# A nanobody against the C-terminal domain of Leptospira FliG

The starting design was a 124-residue nanobody that sat against a helical face of the C-terminal domain of Leptospira FliG and its neighbouring loops.

Target sequence: MSQEEDEELTLKSFEELSFFDNLALHYLCNETPPQTLALAFMVGDKKVCGSMLGVLEPKRRAFVHDLMTKQQDMPIEKKHAAAQGLLIIAEGLITRKLIRKQGKFYFGTERQ

Starting nanobody: ELQLVESGGGLVQAGGSLTVSCAASGRISSINFMGWSRQAPGKERELVAGINRNGHPSYADSVKGRFTISRDNAKNTLYLQMNSLKPEDTAMYYCAAFRVVLDPSGAFEVYDYWGQGTQVTVSG

Residues are numbered sequentially along each chain, not by an antibody scheme. The binder's CDR1 and CDR3 lay along the target helix running through Ala81 and Ile88, while its framework surrounded target Glu77. CDR2 reached the target loop around Lys12. All structures here, and every gain, loss or lack of change, were computed rather than measured.

## CDR2 and the edges of the interface

The mutant p.Asn52Trp was predicted to bind far more weakly than the starting design. In CDR2, Asn52 had hydrogen-bonded to the target's Gln84 and Lys12 backbone. With tryptophan, the binder could not be placed reliably, perhaps because the indole was too large for the space between loop and helix.

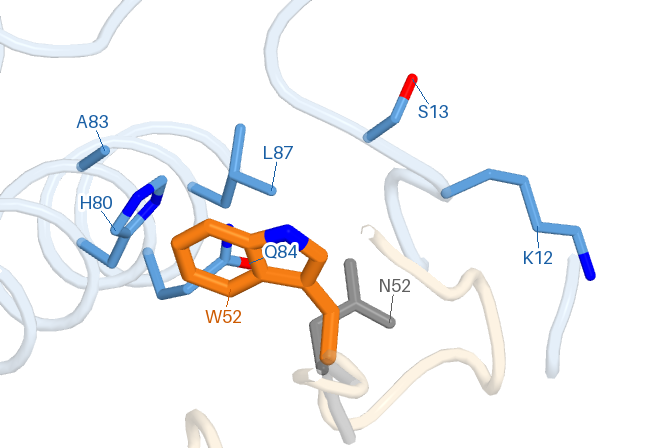
The p.Asn52Trp mutant laid onto the starting pose, with the old side chain gray, the new one orange and target residues, including Lys12 and Gln84, blue. Only one of the repeated predictions is pictured each time, with dashes for its possible hydrogen bonds; some don't hold up in repeat predictions, and the text doesn't count them.

In CDR3, p.Phe108Trp was predicted to be tolerated, and the starting design remained the current lead. Phenylalanine had rested against target Thr36 and Ala82. Tryptophan kept both, reached target Pro33 and Gly85, and hydrogen-bonded to Thr36, yet the extra contact brought no evident benefit.

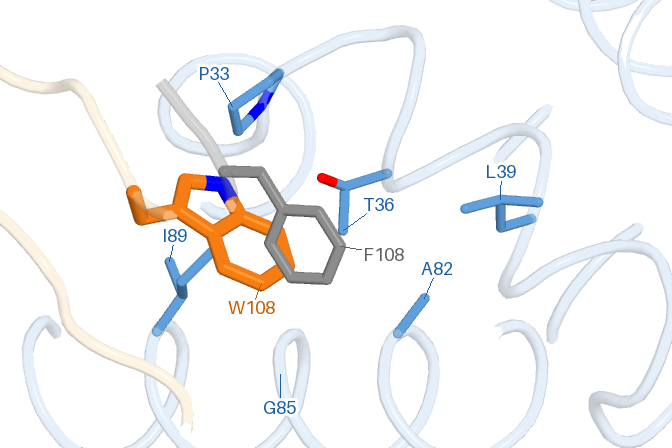
The p.Phe108Trp edit beside target Pro33, Thr36, Ala82 and Gly85.

Computed binding stayed about level with p.Asn32Ser in CDR1, which was not kept. Asparagine had leaned on target Ile88, whereas serine only grazed it and Gln84. Binder Asn54 also lost its packing against target Lys12, so neither lost contact seemed to matter much.

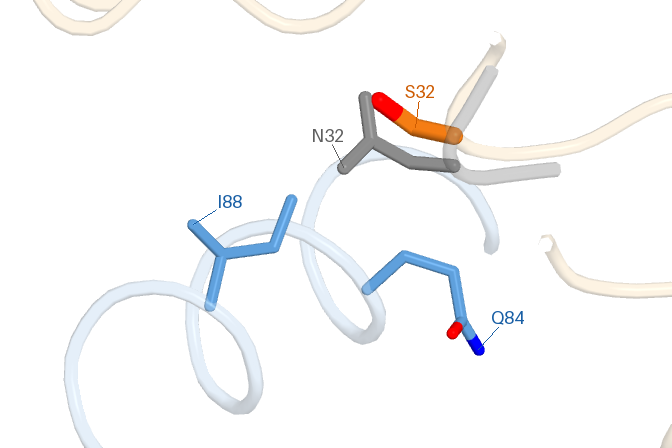
The p.Asn32Ser edit near target Gln84 and Ile88.

For p.Asn54Asp in CDR2, the predicted effect was strongly negative. Asn54 had hydrogen-bonded to the backbone of target Leu11 and touched Lys12, and the mutant gave no dependable complex. Aspartate has a similar shape but lacks the amide hydrogen-bond donor, and its charge may have been repelled by nearby target Glu5, Asp6 and Glu91.

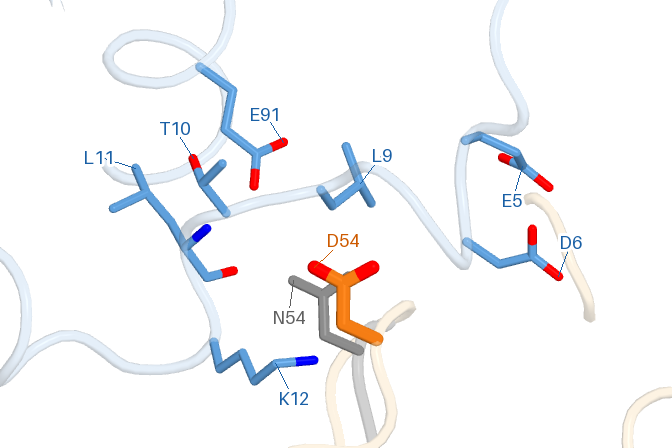
The p.Asn54Asp edit with target Glu5, Asp6, Leu11, Lys12 and Glu91.

The edit p.Asn52Gln was predicted to diminish binding sharply. Asparagine's links to the target's Lys12 backbone and Gln84 gave way to an uncertain binding mode. Glutamine carries the same amide one methylene farther out, which suggests that reach mattered as well as chemistry.

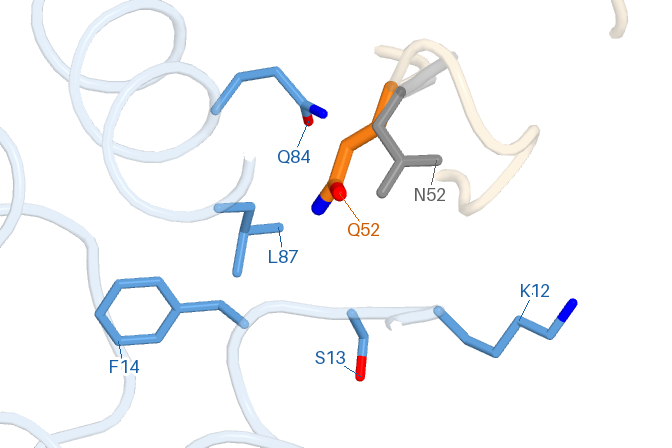
The p.Asn52Gln edit beside target Lys12, Ser13 and Gln84.

With p.Phe108Val, computed binding went up, and this mutant became the current lead. Valine kept the contact with target Thr36 but gave up Ala82. Binder Asn32 also lost its packing on target Ile88, and binder Asn52 its hydrogen bond to target Gln84. These losses do not explain the gain, although a compact, branched residue may have suited the CDR3 conformation.

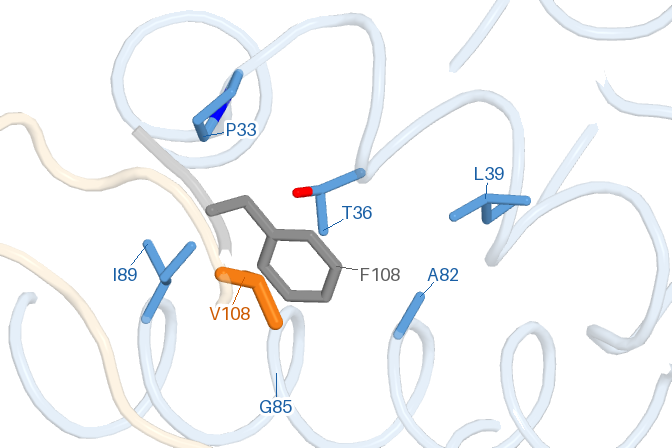
The p.Phe108Val edit near target Thr36 and Ala82.

On that background, p.Asn52Thr was predicted to bind more weakly. Threonine lay against target Gln84 but lacked asparagine's hydrogen bond to the target Lys12 backbone. Its hydroxyl was probably held too close to its own main chain to span the gap.

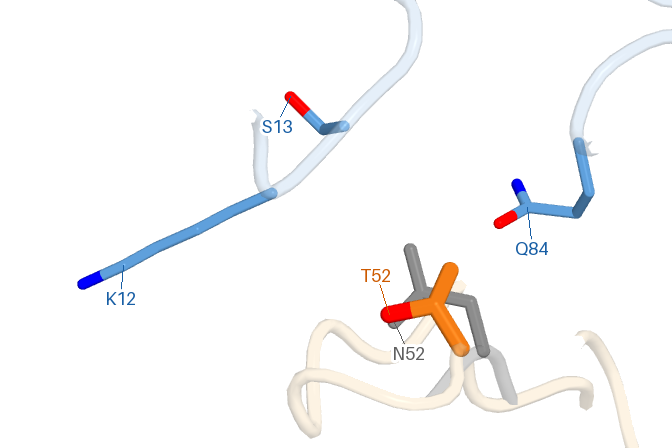
The p.Asn52Thr edit with target Lys12, Ser13 and Gln84.

## Along the target helix

The CDR3 edit p.Val100Asn was predicted to be severely damaging. Valine had covered target Ala81 and Ile88, and with asparagine no trustworthy arrangement emerged. An amide on this nonpolar patch would probably shed water without finding replacement hydrogen bonds.

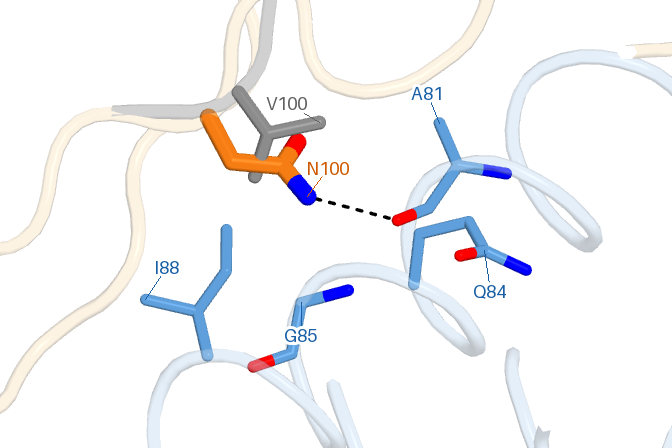
The p.Val100Asn edit beside target Ala81, Gly85 and Ile88.

Computed binding went down steeply with p.Asp112Lys, also in CDR3. Aspartate had formed a salt bridge with target Lys78, whereas the mutant's position on the target was unresolved. Reversing the charge presumably turned an attraction into a repulsion.

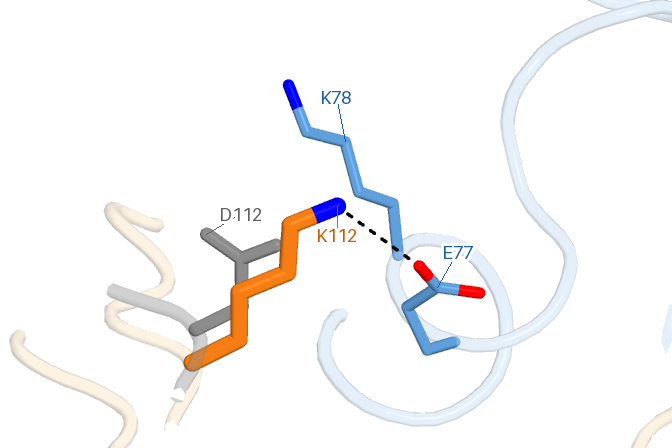
The p.Asp112Lys edit near target Glu77 and Lys78.

In CDR1, p.Phe33Met had a large negative predicted effect. The phenyl ring had rested on target His80 and Gln84, and methionine yielded no convincing fit. Both side chains are hydrophobic, so the ring's flat, rigid surface may have been what counted.

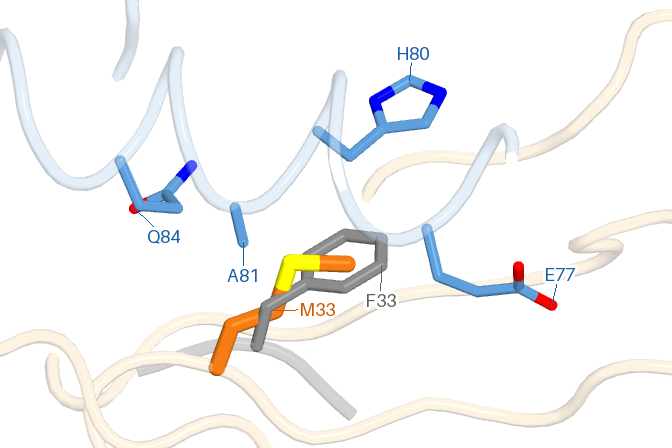
The p.Phe33Met edit with target His80, Ala81 and Gln84.

The CDR2 mutant p.Ser58Arg was predicted to bind much more weakly. Serine had only brushed target His80, yet with arginine the complex could not be modelled with confidence. A long, charged side chain may have been hard to accommodate beside that ring.

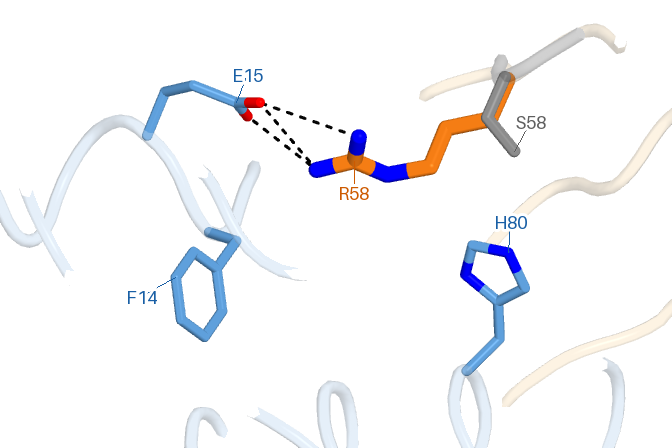
The p.Ser58Arg edit beside target Phe14, Glu15 and His80.

At the same position, p.Ser58Ala was predicted to diminish binding greatly. It too left the binder without a reliable placement. Alanine merely removes a hydroxyl, and serine's faint contact with target His80 does not account for so large a change.

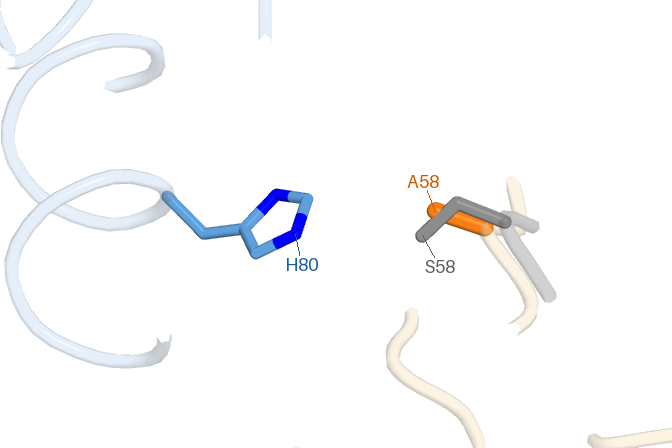
The p.Ser58Ala edit next to target His80.

The predicted effect of p.Gly106Gln in CDR3 was roughly neutral. Glycine had scarcely reached target Pro33, while glutamine hydrogen-bonded to target Glu31 and lay against it and Ile89. The cost of ordering a flexible side chain may have offset these contacts. The current lead still carried only p.Phe108Val.

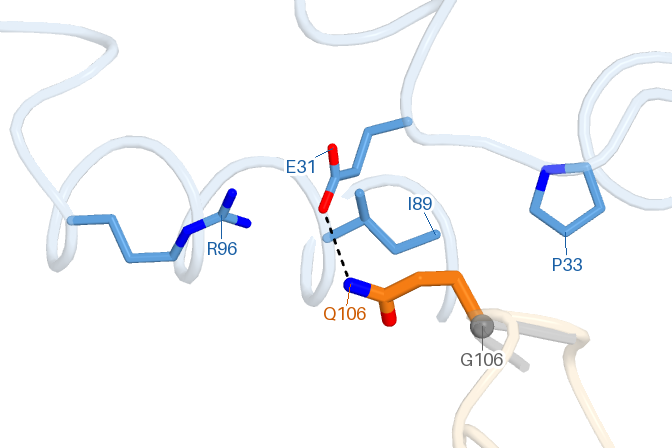
The p.Gly106Gln edit with target Glu31, Pro33 and Ile89.

## The target loop around Lys12

The edit p.Asn54His was predicted to boost binding and joined p.Phe108Val in the current lead. Just before the edit, Asn54 had hydrogen-bonded to the target's Thr10 and Leu11 backbone. Histidine kept the backbone bond and packed against target Thr10 and Lys12, while contact with target Gln84 passed from binder Phe33 to binder Asn32. Unlike aspartate, imidazole can donate a hydrogen bond and offers a broad face without negative charge, which plausibly suited this loop.

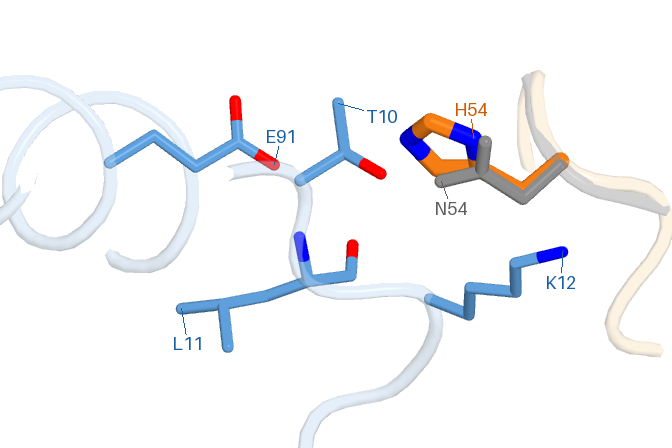
The p.Asn54His edit beside target Thr10, Leu11 and Lys12.

With p.Asn52Gly, computed binding went far down. Asparagine had bonded to the target's Lys12 backbone and leaned on Gln84, which glycine hardly touched. Binder Phe33 regained its contact with target Gln84, evidently without compensating. As with the other replacements here, the likely problem was the loss of a precisely placed amide.

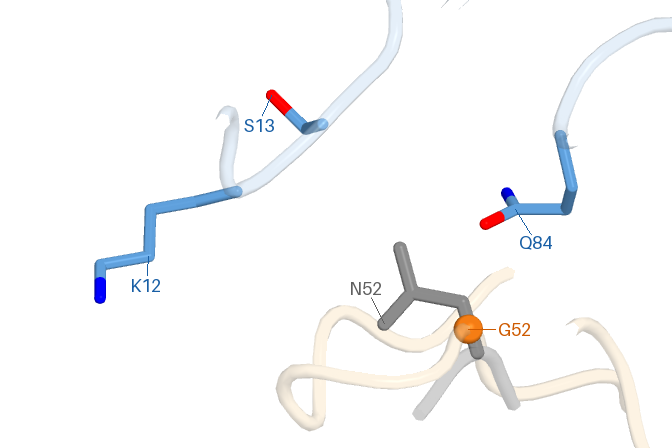
The p.Asn52Gly edit near target Lys12, Ser13 and Gln84.

## The helix face around target His80

In CDR3, p.Val110Ala was predicted to be highly damaging. Valine had pressed against target Lys78 and Ala81, both of which alanine only skimmed. The salt bridge from binder Asp112 to target Lys78 disappeared too, as did the packing of binder Leu47 on target Glu77. Valine's bulk may therefore have helped to seat its neighbours.

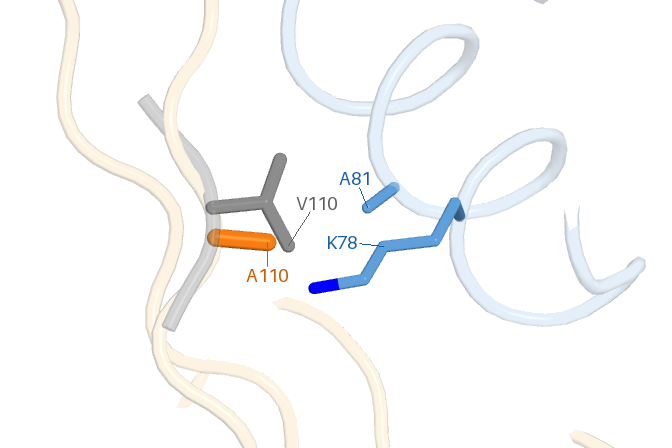
The p.Val110Ala edit with target Lys78 and Ala81.

The mutant p.Asn32Trp was predicted to bind far more weakly than the current lead. Asn32 had rested on target Gln84, and tryptophan left the binding geometry undefined. Since the smaller serine had been tolerated earlier, crowding against the helix is a likelier cause than the loss of asparagine itself.

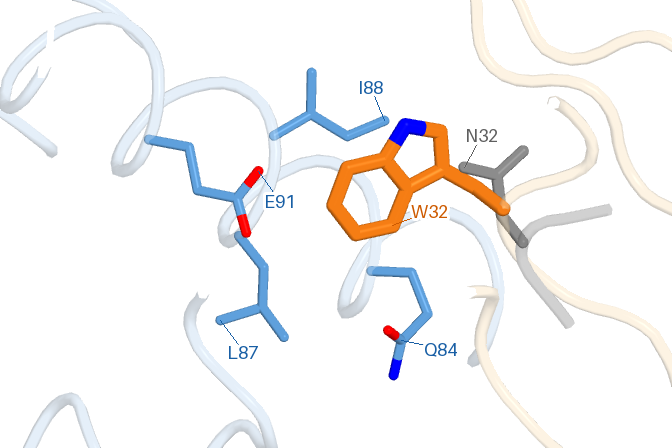
The p.Asn32Trp edit beside target Gln84, Leu87 and Ile88.

In CDR2, p.Ser58Leu was predicted to be advantageous and was carried forward. Leucine packed against target His80, which serine had barely reached, while binder Leu47 gave up its own contact with that histidine. Leucine may have supplied nonpolar reach that alanine lacked, without arginine's length and charge, although this leaves open why serine fared so much better than alanine.

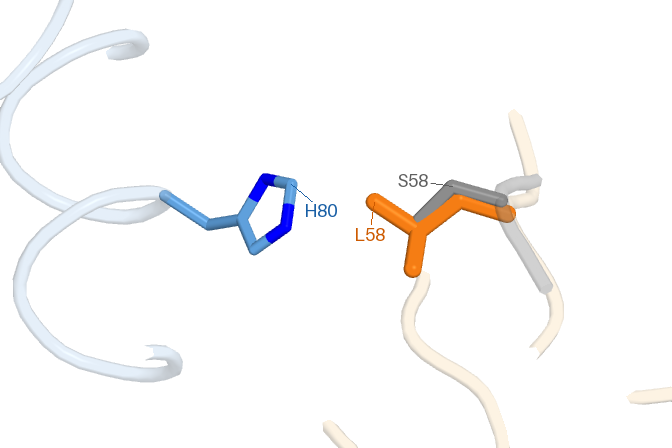
The p.Ser58Leu edit next to target His80.

## The whole interface

The best design of the series was p.Asn54His/p.Ser58Leu/p.Phe108Val. It was predicted to bind far more tightly than the starting design, and its interface was modelled with confidence.

Its sequence: ELQLVESGGGLVQAGGSLTVSCAASGRISSINFMGWSRQAPGKERELVAGINRHGHPLYADSVKGRFTISRDNAKNTLYLQMNSLKPEDTAMYYCAAFRVVLDPSGAVEVYDYWGQGTQVTVSG

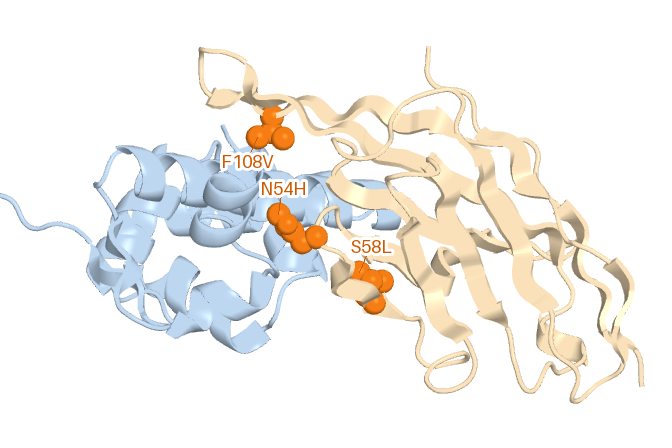
The whole p.Asn54His/p.Ser58Leu/p.Phe108Val complex, with the target pale blue, the binder pale orange and the side chains that differ from the start as orange spheres.

The predictions favor nonpolar cover along the target helix: an aromatic ring at binder position 33 and leucine at 58 against target His80, and valines at binder positions 100 and 110 over target Ala81. They also favor an acid at binder position 112, opposite target Lys78. The salt bridges from binder Arg45 to target Glu77 and from binder Arg53 to target Glu91 persisted, but no edit probed them.

Facing the target's loops, the preferred binder residues are asparagine at 52 for its backbone hydrogen bond, histidine at 54 against target Thr10 and Lys12, and a compact valine at 108 beside target Thr36. Extra contacts from Gln106 or Trp108 on the binder brought no computed gain.

Within the binder, the predictions argue against replacing Asn52, trading Phe33 for methionine, making position 100 polar or shrinking position 110. They likewise disfavor tryptophan at 32, negative charge at 54, arginine or alanine at 58, and positive charge at 112.